# Editing a minibinder against ribosomal protein uL6

The target is large ribosomal subunit protein uL6 from the Patescibacteria group.

Target sequence: MSKIGEKPISIKEGVSLLKEEKSLVVKGPKGDLIIPVPEGIEISFNENTVNVKRLSETKKVKALHGTLARLIANAIKGTTEGFNKTLEVVGTGYRAQMEGNTLVLALGYSHPVRFETPEGVKIEVKENKITVSGTNKEAVGRVADKIKKFRKPDPYKGKGIRYLGEKLRLKPGKAAGKTGAAAGGK

Starting binder: DEYDELIEALRAYIASLEAMIRRIEAEGGDSPEGRRRIANLEDILFVFRRRLRRVQRAKAEAERRNQ

In silico complex, binder last:
Amino acid sequence: MSKIGEKPISIKEGVSLLKEEKSLVVKGPKGDLIIPVPEGIEISFNENTVNVKRLSETKKVKALHGTLARLIANAIKGTTEGFNKTLEVVGTGYRAQMEGNTLVLALGYSHPVRFETPEGVKIEVKENKITVSGTNKEAVGRVADKIKKFRKPDPYKGKGIRYLGEKLRLKPGKAAGKTGAAAGGK
Amino acid sequence: DEYDELIEALRAYIASLEAMIRRIEAEGGDSPEGRRRIANLEDILFVFRRRLRRVQRAKAEAERRNQ
């Protein structure tokens, strides 16, 4: 949000920010992230905030500034609290489990689906729930989407993988899968 | 014009991220540290590529309205 890009960003307890020549390093208890900083943008620190300042008001600088500010805020949160997304596996005979670092899904195909945990995220399975967590918000979201795509929910029977809290109502003629869960966002 | 300046800025930053990834790959990108750095940069690259696509769509829409 551009509003975050224009306000100081709070530095949470346990986070260290190091300004390198062309990068910002965000270190926290859950890990560290490096954000390259382009010319025209300056990072400054006050006591417990970080400011992402534009050195000029050109559209070039504005195009990068808001996105960078959002990435920095997300990195602070991710290296402290972390990000997660939880999925549900729904359907008779559908199952999920971890075998070491590999997610194994029984989804009604002739063979189980095997998904190696990507670098930078953690996948946990409890009962029918799959939780993807990590320090990088975008990475968590991307991995969760990949897992969901192995079997998108059927709008009539609801069998498949859905986000926790996704509204699926089984009814004739409703195309809930019209990417409607994604389209029904805020 | 103004959309072209935005697109140029995004492409330049994206290109710099891509160049950083190539350097890490050449210098030992298969090490655990190298893989983590590449994954970090690829996640940032994803964000900016999405932003670039949004700006490009906005440019195309603006051009249709001026026709």

Every structure and outcome here comes from computation, not from measurement.

## Around the target's Thr67 and Pro36

What happens when the binder's Glu42 and Arg51 both change to Asn? Glu42 has no stable target contact, while Arg51 hydrogen-bonds to the target's Thr67 and the backbone of Ala63. The variant ranks higher and becomes the best design so far. Asn51 keeps only the Thr67 bond, so a short polar side chain may suffice, though either edit could explain the gain.

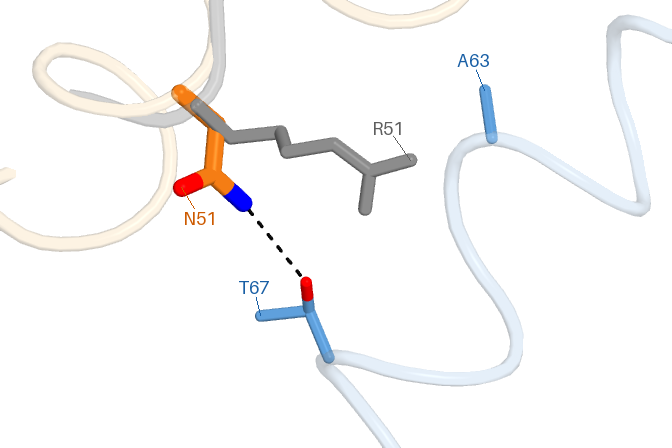
Arg51 to Asn near the target's Ala63 and Thr67, with the old side chain gray, the new orange and target residues blue. Throughout, dashed lines are the polar contacts of just the one model drawn; the text counts only contacts that most of the models share.

How about Tyr13 to Phe with Leu17 to Asp? Both original residues lie against the target's Pro36, and Tyr13 also hydrogen-bonds to its backbone and touches Pro38 and Leu64. The predicted loss is large, and the edits are dropped. No reliable pose emerges, perhaps because the pair removes a hydroxyl and puts a charge against a nonpolar ring.

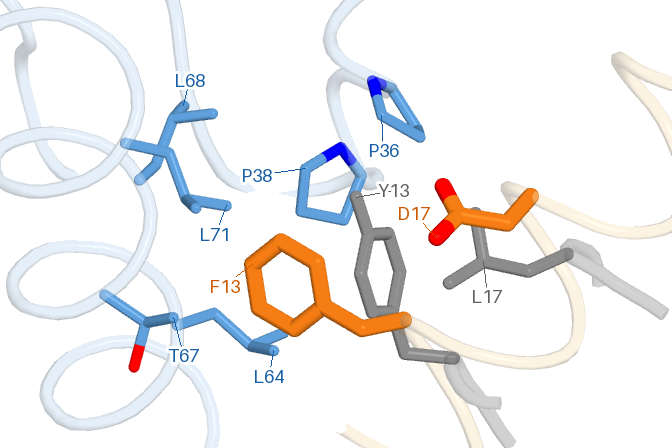
Tyr13 to Phe and Leu17 to Asp near the target's Pro36, Pro38 and Leu64.

## The target's Lys59, Lys60 and Arg142

What comes of Ala9 to Gly and Phe46 to Trp? Ala9 rests on the target's Lys60, and Phe46 on its Arg142. Predicted binding is improved, and both edits join the best design so far. Gly9 only grazes the target, Trp46 stays on Arg142, and the binder's Glu8 and Leu10 now reach Lys60 and Ala63. Glycine may let the first helix settle closer, or the larger ring may cover the arginine better.

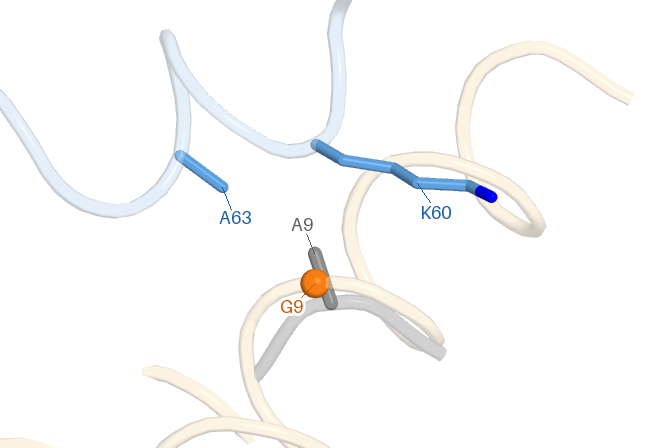
Ala9 to Gly beside the target's Lys60 and Ala63.

Do Leu6 to Ile and Ala15 to Gly make a difference? Leu6 touches the target's Lys59 and Ala63, while Ala15 has no regular partner. Predicted binding is unchanged, and neither edit is kept. Ile6 holds on to Ala63 alone, which suggests some latitude in hydrophobic shape.

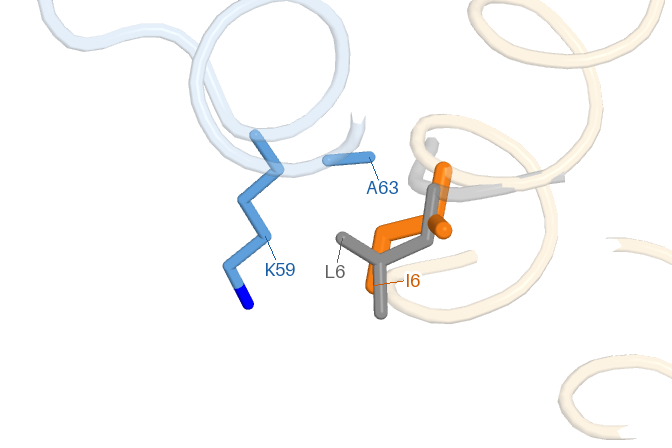
Leu6 to Ile beside the target's Lys59 and Ala63.

What about Glu5 to Trp with Leu6 to Gln? Both old side chains meet the target's Lys59, and Leu6 also meets Ala63. The variant ranks far lower and is discarded. Trp5 still touches Lys59, but Gln6 loses contact and the binder shifts. Polarity at position 6 or bulk at position 5 could be responsible.

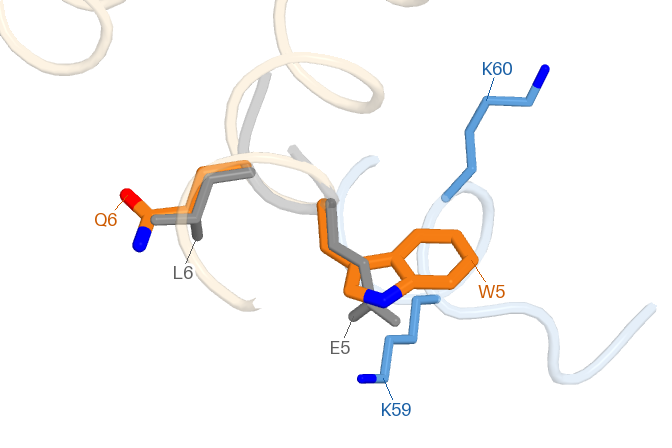
Glu5 to Trp and Leu6 to Gln near the target's Lys59 and Lys60, with the old binder overlaid on the new pose.

How does the second helix take Asp43 to Trp and Val47 to Trp? Asp43 forms a salt bridge with the target's Arg142 and touches Asn136 and Ala139, while Val47 meets Glu138. The pair is predicted to be very harmful and is left behind. Trp43 spreads over the target's Pro118, Ala139, Arg142 and Val143, but the salt bridge disappears and the pose moves. Two large rings probably crowd this surface.

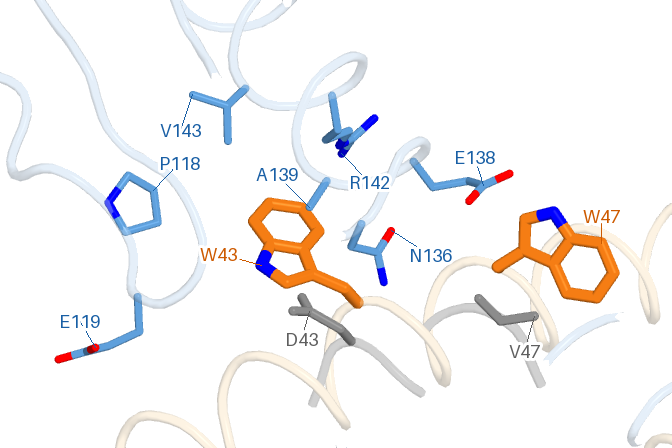
Asp43 to Trp and Val47 to Trp near the target's Glu138, Ala139 and Arg142.

## Along the binder's first helix

What follows from Glu2 to Asp and Tyr13 to Glu? Glu2 touches the target's Lys59, and Tyr13 now sits among its Pro36, Pro38, Leu64 and Leu68. Predicted binding is reduced, so neither edit stays. Asp2 gains a salt bridge to Lys59, but Glu13 loses Pro36, Leu68 and the backbone hydrogen bond. A carboxylate likely suits this nonpolar patch poorly.

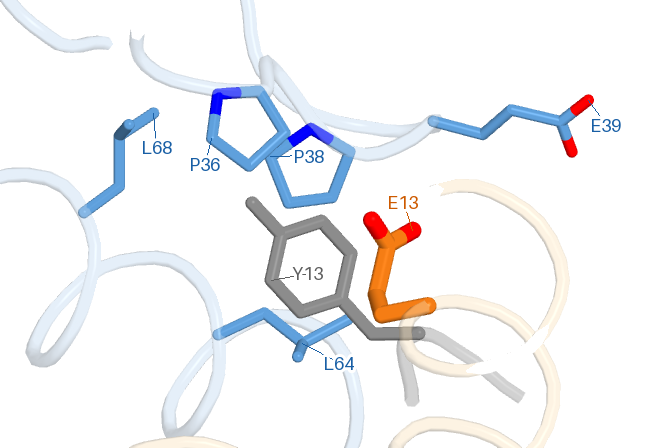
Tyr13 to Glu among the target's Pro36, Pro38, Leu64 and Leu68.

And Glu2 to Arg with Leu17 to Ser? The outgoing residues touch the target's Lys59 and Pro36, respectively. A large predicted loss rules this variant out. Arg2 has no lasting contact, Ser17 only brushes Pro36, and the binder changes position. Repulsion from the lysine and lost hydrophobic cover on the proline are both plausible causes.

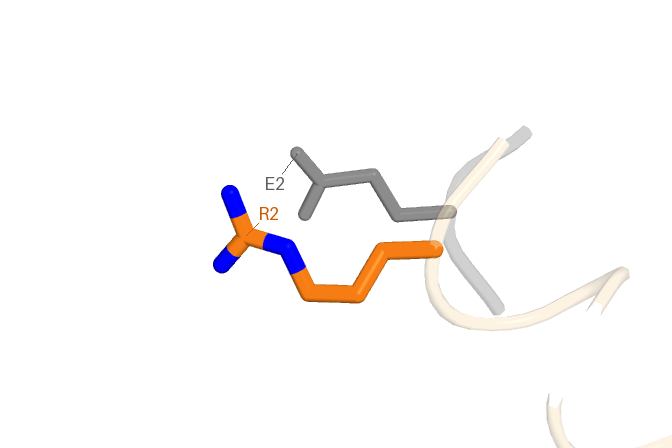
Glu2 to Arg, with the old binder overlaid on the new pose and no target residue close enough to draw.

Where do Leu6 to Ile and Met20 to Phe lead? Leu6 lies against the target's Lys59 and Ala63, and Met20 against its Pro36. The edits are predicted to be harmless but are not adopted. Ile6 keeps Ala63, and Phe20 covers the target's Ile34 as well as Pro36, so a wider reach need not mean a higher rank.

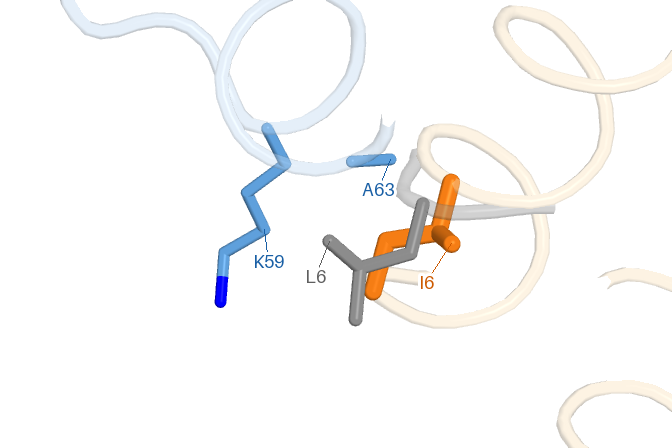
Leu6 to Ile next to the target's Lys59 and Ala63.

## The binder's periphery

Do Asp1 to Ser and Ala58 to Glu matter? Neither original residue has a consistent target contact. The variant ranks about the same, and the best design so far stands. The replacements also stay clear of the target, probably facing solvent.

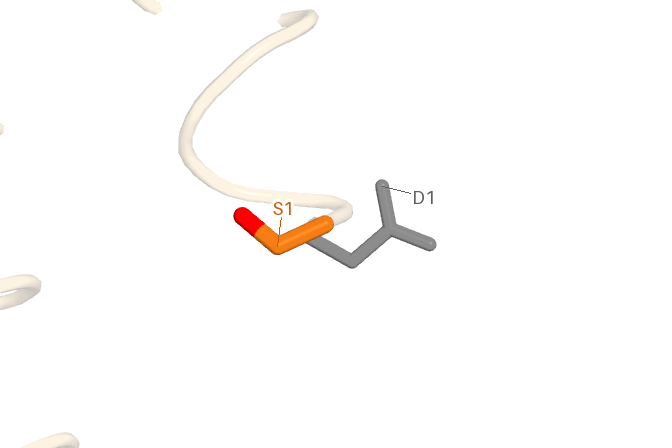
Asp1 to Ser, with no target residue near enough to show.

What of Arg11 to Gln with Ala15 to Gly? Both binder positions lack a stable partner on the target. Predicted binding is unchanged, and the pair is set aside. Neither new residue engages the target. Glycine can loosen a helix, but no net cost shows here.

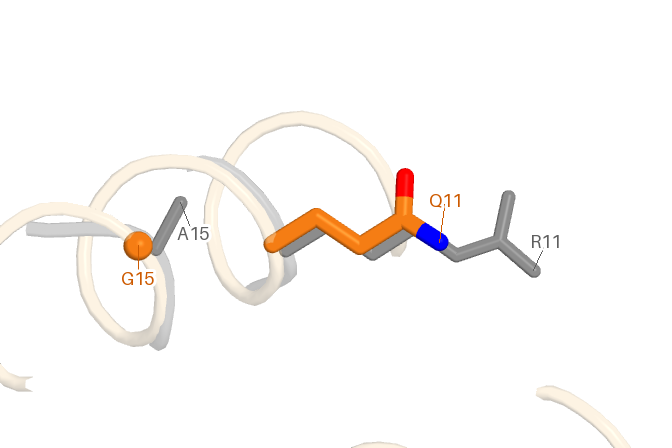
Arg11 to Gln and Ala15 to Gly, with no target residue within drawing range.

## The target's helices around Leu64 and Arg142

How do Gly9 to Glu and Trp46 to Tyr fare? Gly9 skims the target's Lys60 and Leu64, while Trp46 leans on its Arg142. Predicted binding is sharply reduced, and the edits are rejected. Tyr46 keeps the arginine contact. Glu9 presses on the target's Lys60, Val61 and Leu64 and hydrogen-bonds to the Val61 backbone, but the binder's Glu2, Glu5 and Leu6 all lose Lys59. The longer side chain may wedge the start of the helix away.

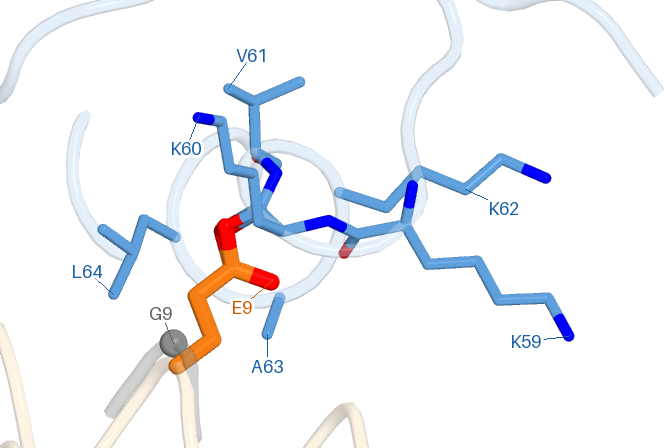
Gly9 to Glu against the target's Lys60, Val61 and Leu64.

What is the effect of Leu10 to Ser and Arg36 to Met? Leu10 contacts the target's Ala63, and Arg36 just reaches its Glu119. This variant ranks lower and is not kept. Met36 finds the target's Gly120, but both Ser10 and the binder's Leu6 lose Ala63. Weaker hydrophobic packing there is a likely cost.

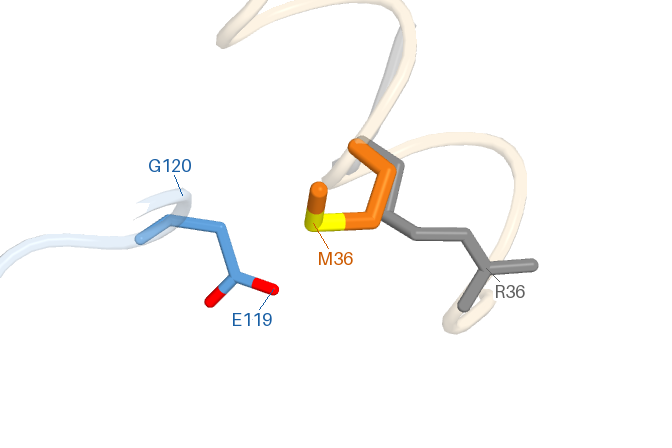
Arg36 to Met near the target's Glu119 and Gly120.

What if Leu10 to Tyr comes with Asp43 to Asn? Leu10 sits on the target's Ala63, and Asp43 pairs with its Arg142. The result is a predicted loss, so both edits go. Tyr10 moves to the target's Leu64, and Asn43 keeps its neighbours but trades the salt bridge for a hydrogen bond. Either the missing charge or the bulkier ring could matter.

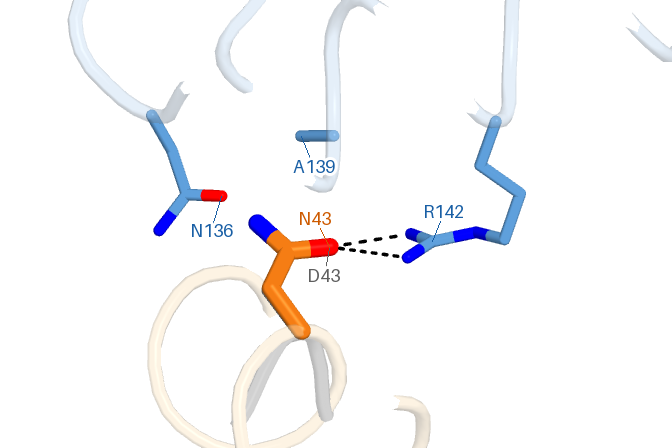
Asp43 to Asn beside the target's Asn136, Ala139 and Arg142.

## The hydrophobic centre and its flanks

How does the design respond to Tyr13 to Ile and Ile44 to Leu? Tyr13 spans the target's proline and leucine patch, and Ile44 touches its Ile35. The pair is predicted to be harmful and is dropped. Ile13 loses the target's Leu68 and the backbone bond, while Leu44 exchanges Ile35 for Pro36 and Leu71. Hydrophobic character alone seems insufficient without the matching shape or hydroxyl.

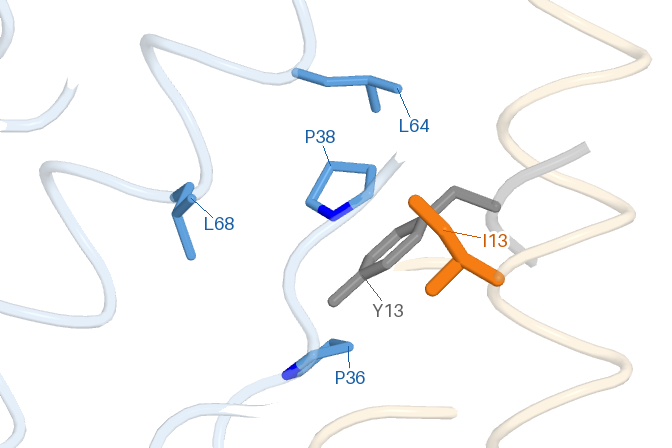
Tyr13 to Ile among the target's Pro36, Pro38, Leu64 and Leu68.

What do Tyr13 to Leu and Phe48 to Lys bring? Both rings touch the target's Leu64 and Leu68, with Phe48 also covering Thr67 and Leu71. The variant ranks far lower and goes no further. The pose shifts, leaving Leu13 on Thr67 and Leu71, which Lys48 scarcely reaches. Removing both rings and adding a charge probably disrupts the nonpolar core.

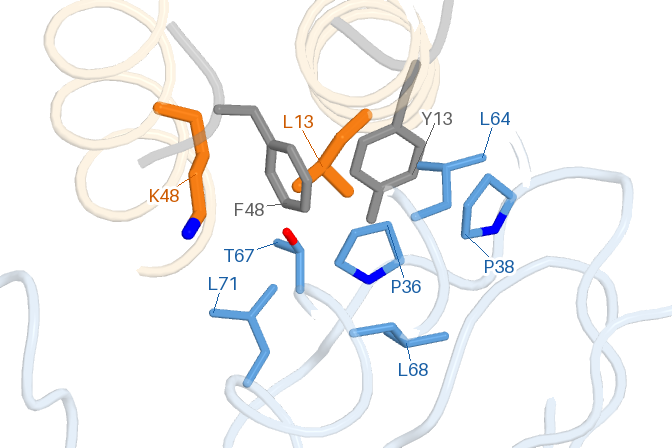
Tyr13 to Leu and Phe48 to Lys near the target's Leu64, Thr67, Leu68 and Leu71.

How about Leu17 to Trp with Asn51 to Ser? Leu17 rests on the target's Pro36, and Asn51 hydrogen-bonds to its Thr67. The predicted loss is large, and neither edit is retained. Trp17 still meets Pro36, but Ser51 has no partner. Serine may be too short for the bond, or tryptophan too large for the site.

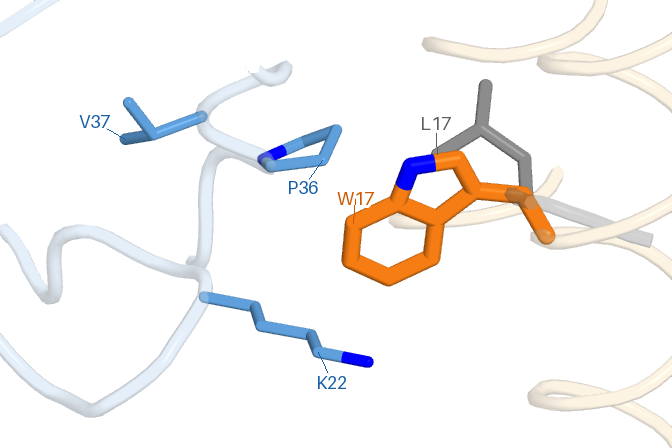
Leu17 to Trp near the target's Lys22, Pro36 and Val37.

What happens with Leu6 to Ile and Trp46 to Tyr? Leu6 touches the target's Lys59 and Ala63, and Trp46 its Arg142. Predicted binding is unchanged, so the best design so far stays. Both replacements preserve those contacts. Tyrosine's apparent tolerance here points to Gly9 to Glu as the main cause of the earlier loss when those two were paired.

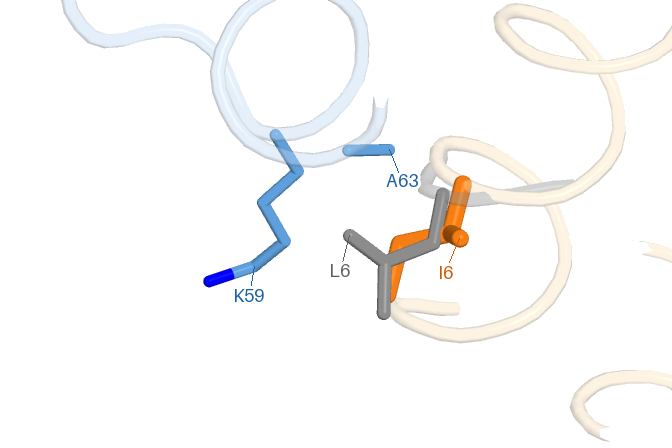
Leu6 to Ile alongside the target's Lys59 and Ala63.

## What the target wants from a binder

The best design overall carries Ala9 to Gly, Glu42 to Asn, Phe46 to Trp and Arg51 to Asn, and ranks far higher than the start.

Final sequence: DEYDELIEGLRAYIASLEAMIRRIEAEGGDSPEGRRRIANLNDILWVFRRNLRRVQRAKAEAERRNQ

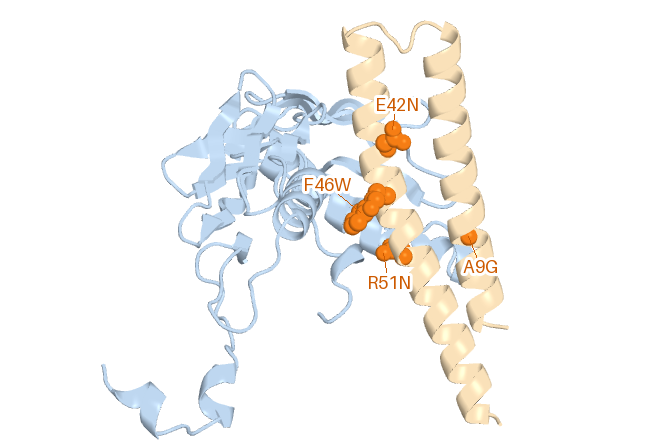
The final complex, with the target pale blue, the binder pale orange and side chains changed from the start as orange spheres.

Because the edits come in pairs, individual preferences are inferences. The predictions favor a binder core of Tyr13, Leu17, Ile44 and Phe48 over the target's Ile35, Pro36 and nearby leucines, with the tyrosine bonded to the Pro36 backbone. Around it, they favor an acidic Asp43 and an aromatic residue 46 at the target's Arg142, and Asn51 at its Thr67. Facing the target's Lys59 to Leu64 stretch, they favor aliphatic side chains at binder positions 6 and 10 and a very small one at 9.

The predictions argue against charges in the hydrophobic centre, polar replacements for the contacting leucines, and added bulk at positions 9, 17, 43 and 47, even where a larger residue touches more of the target.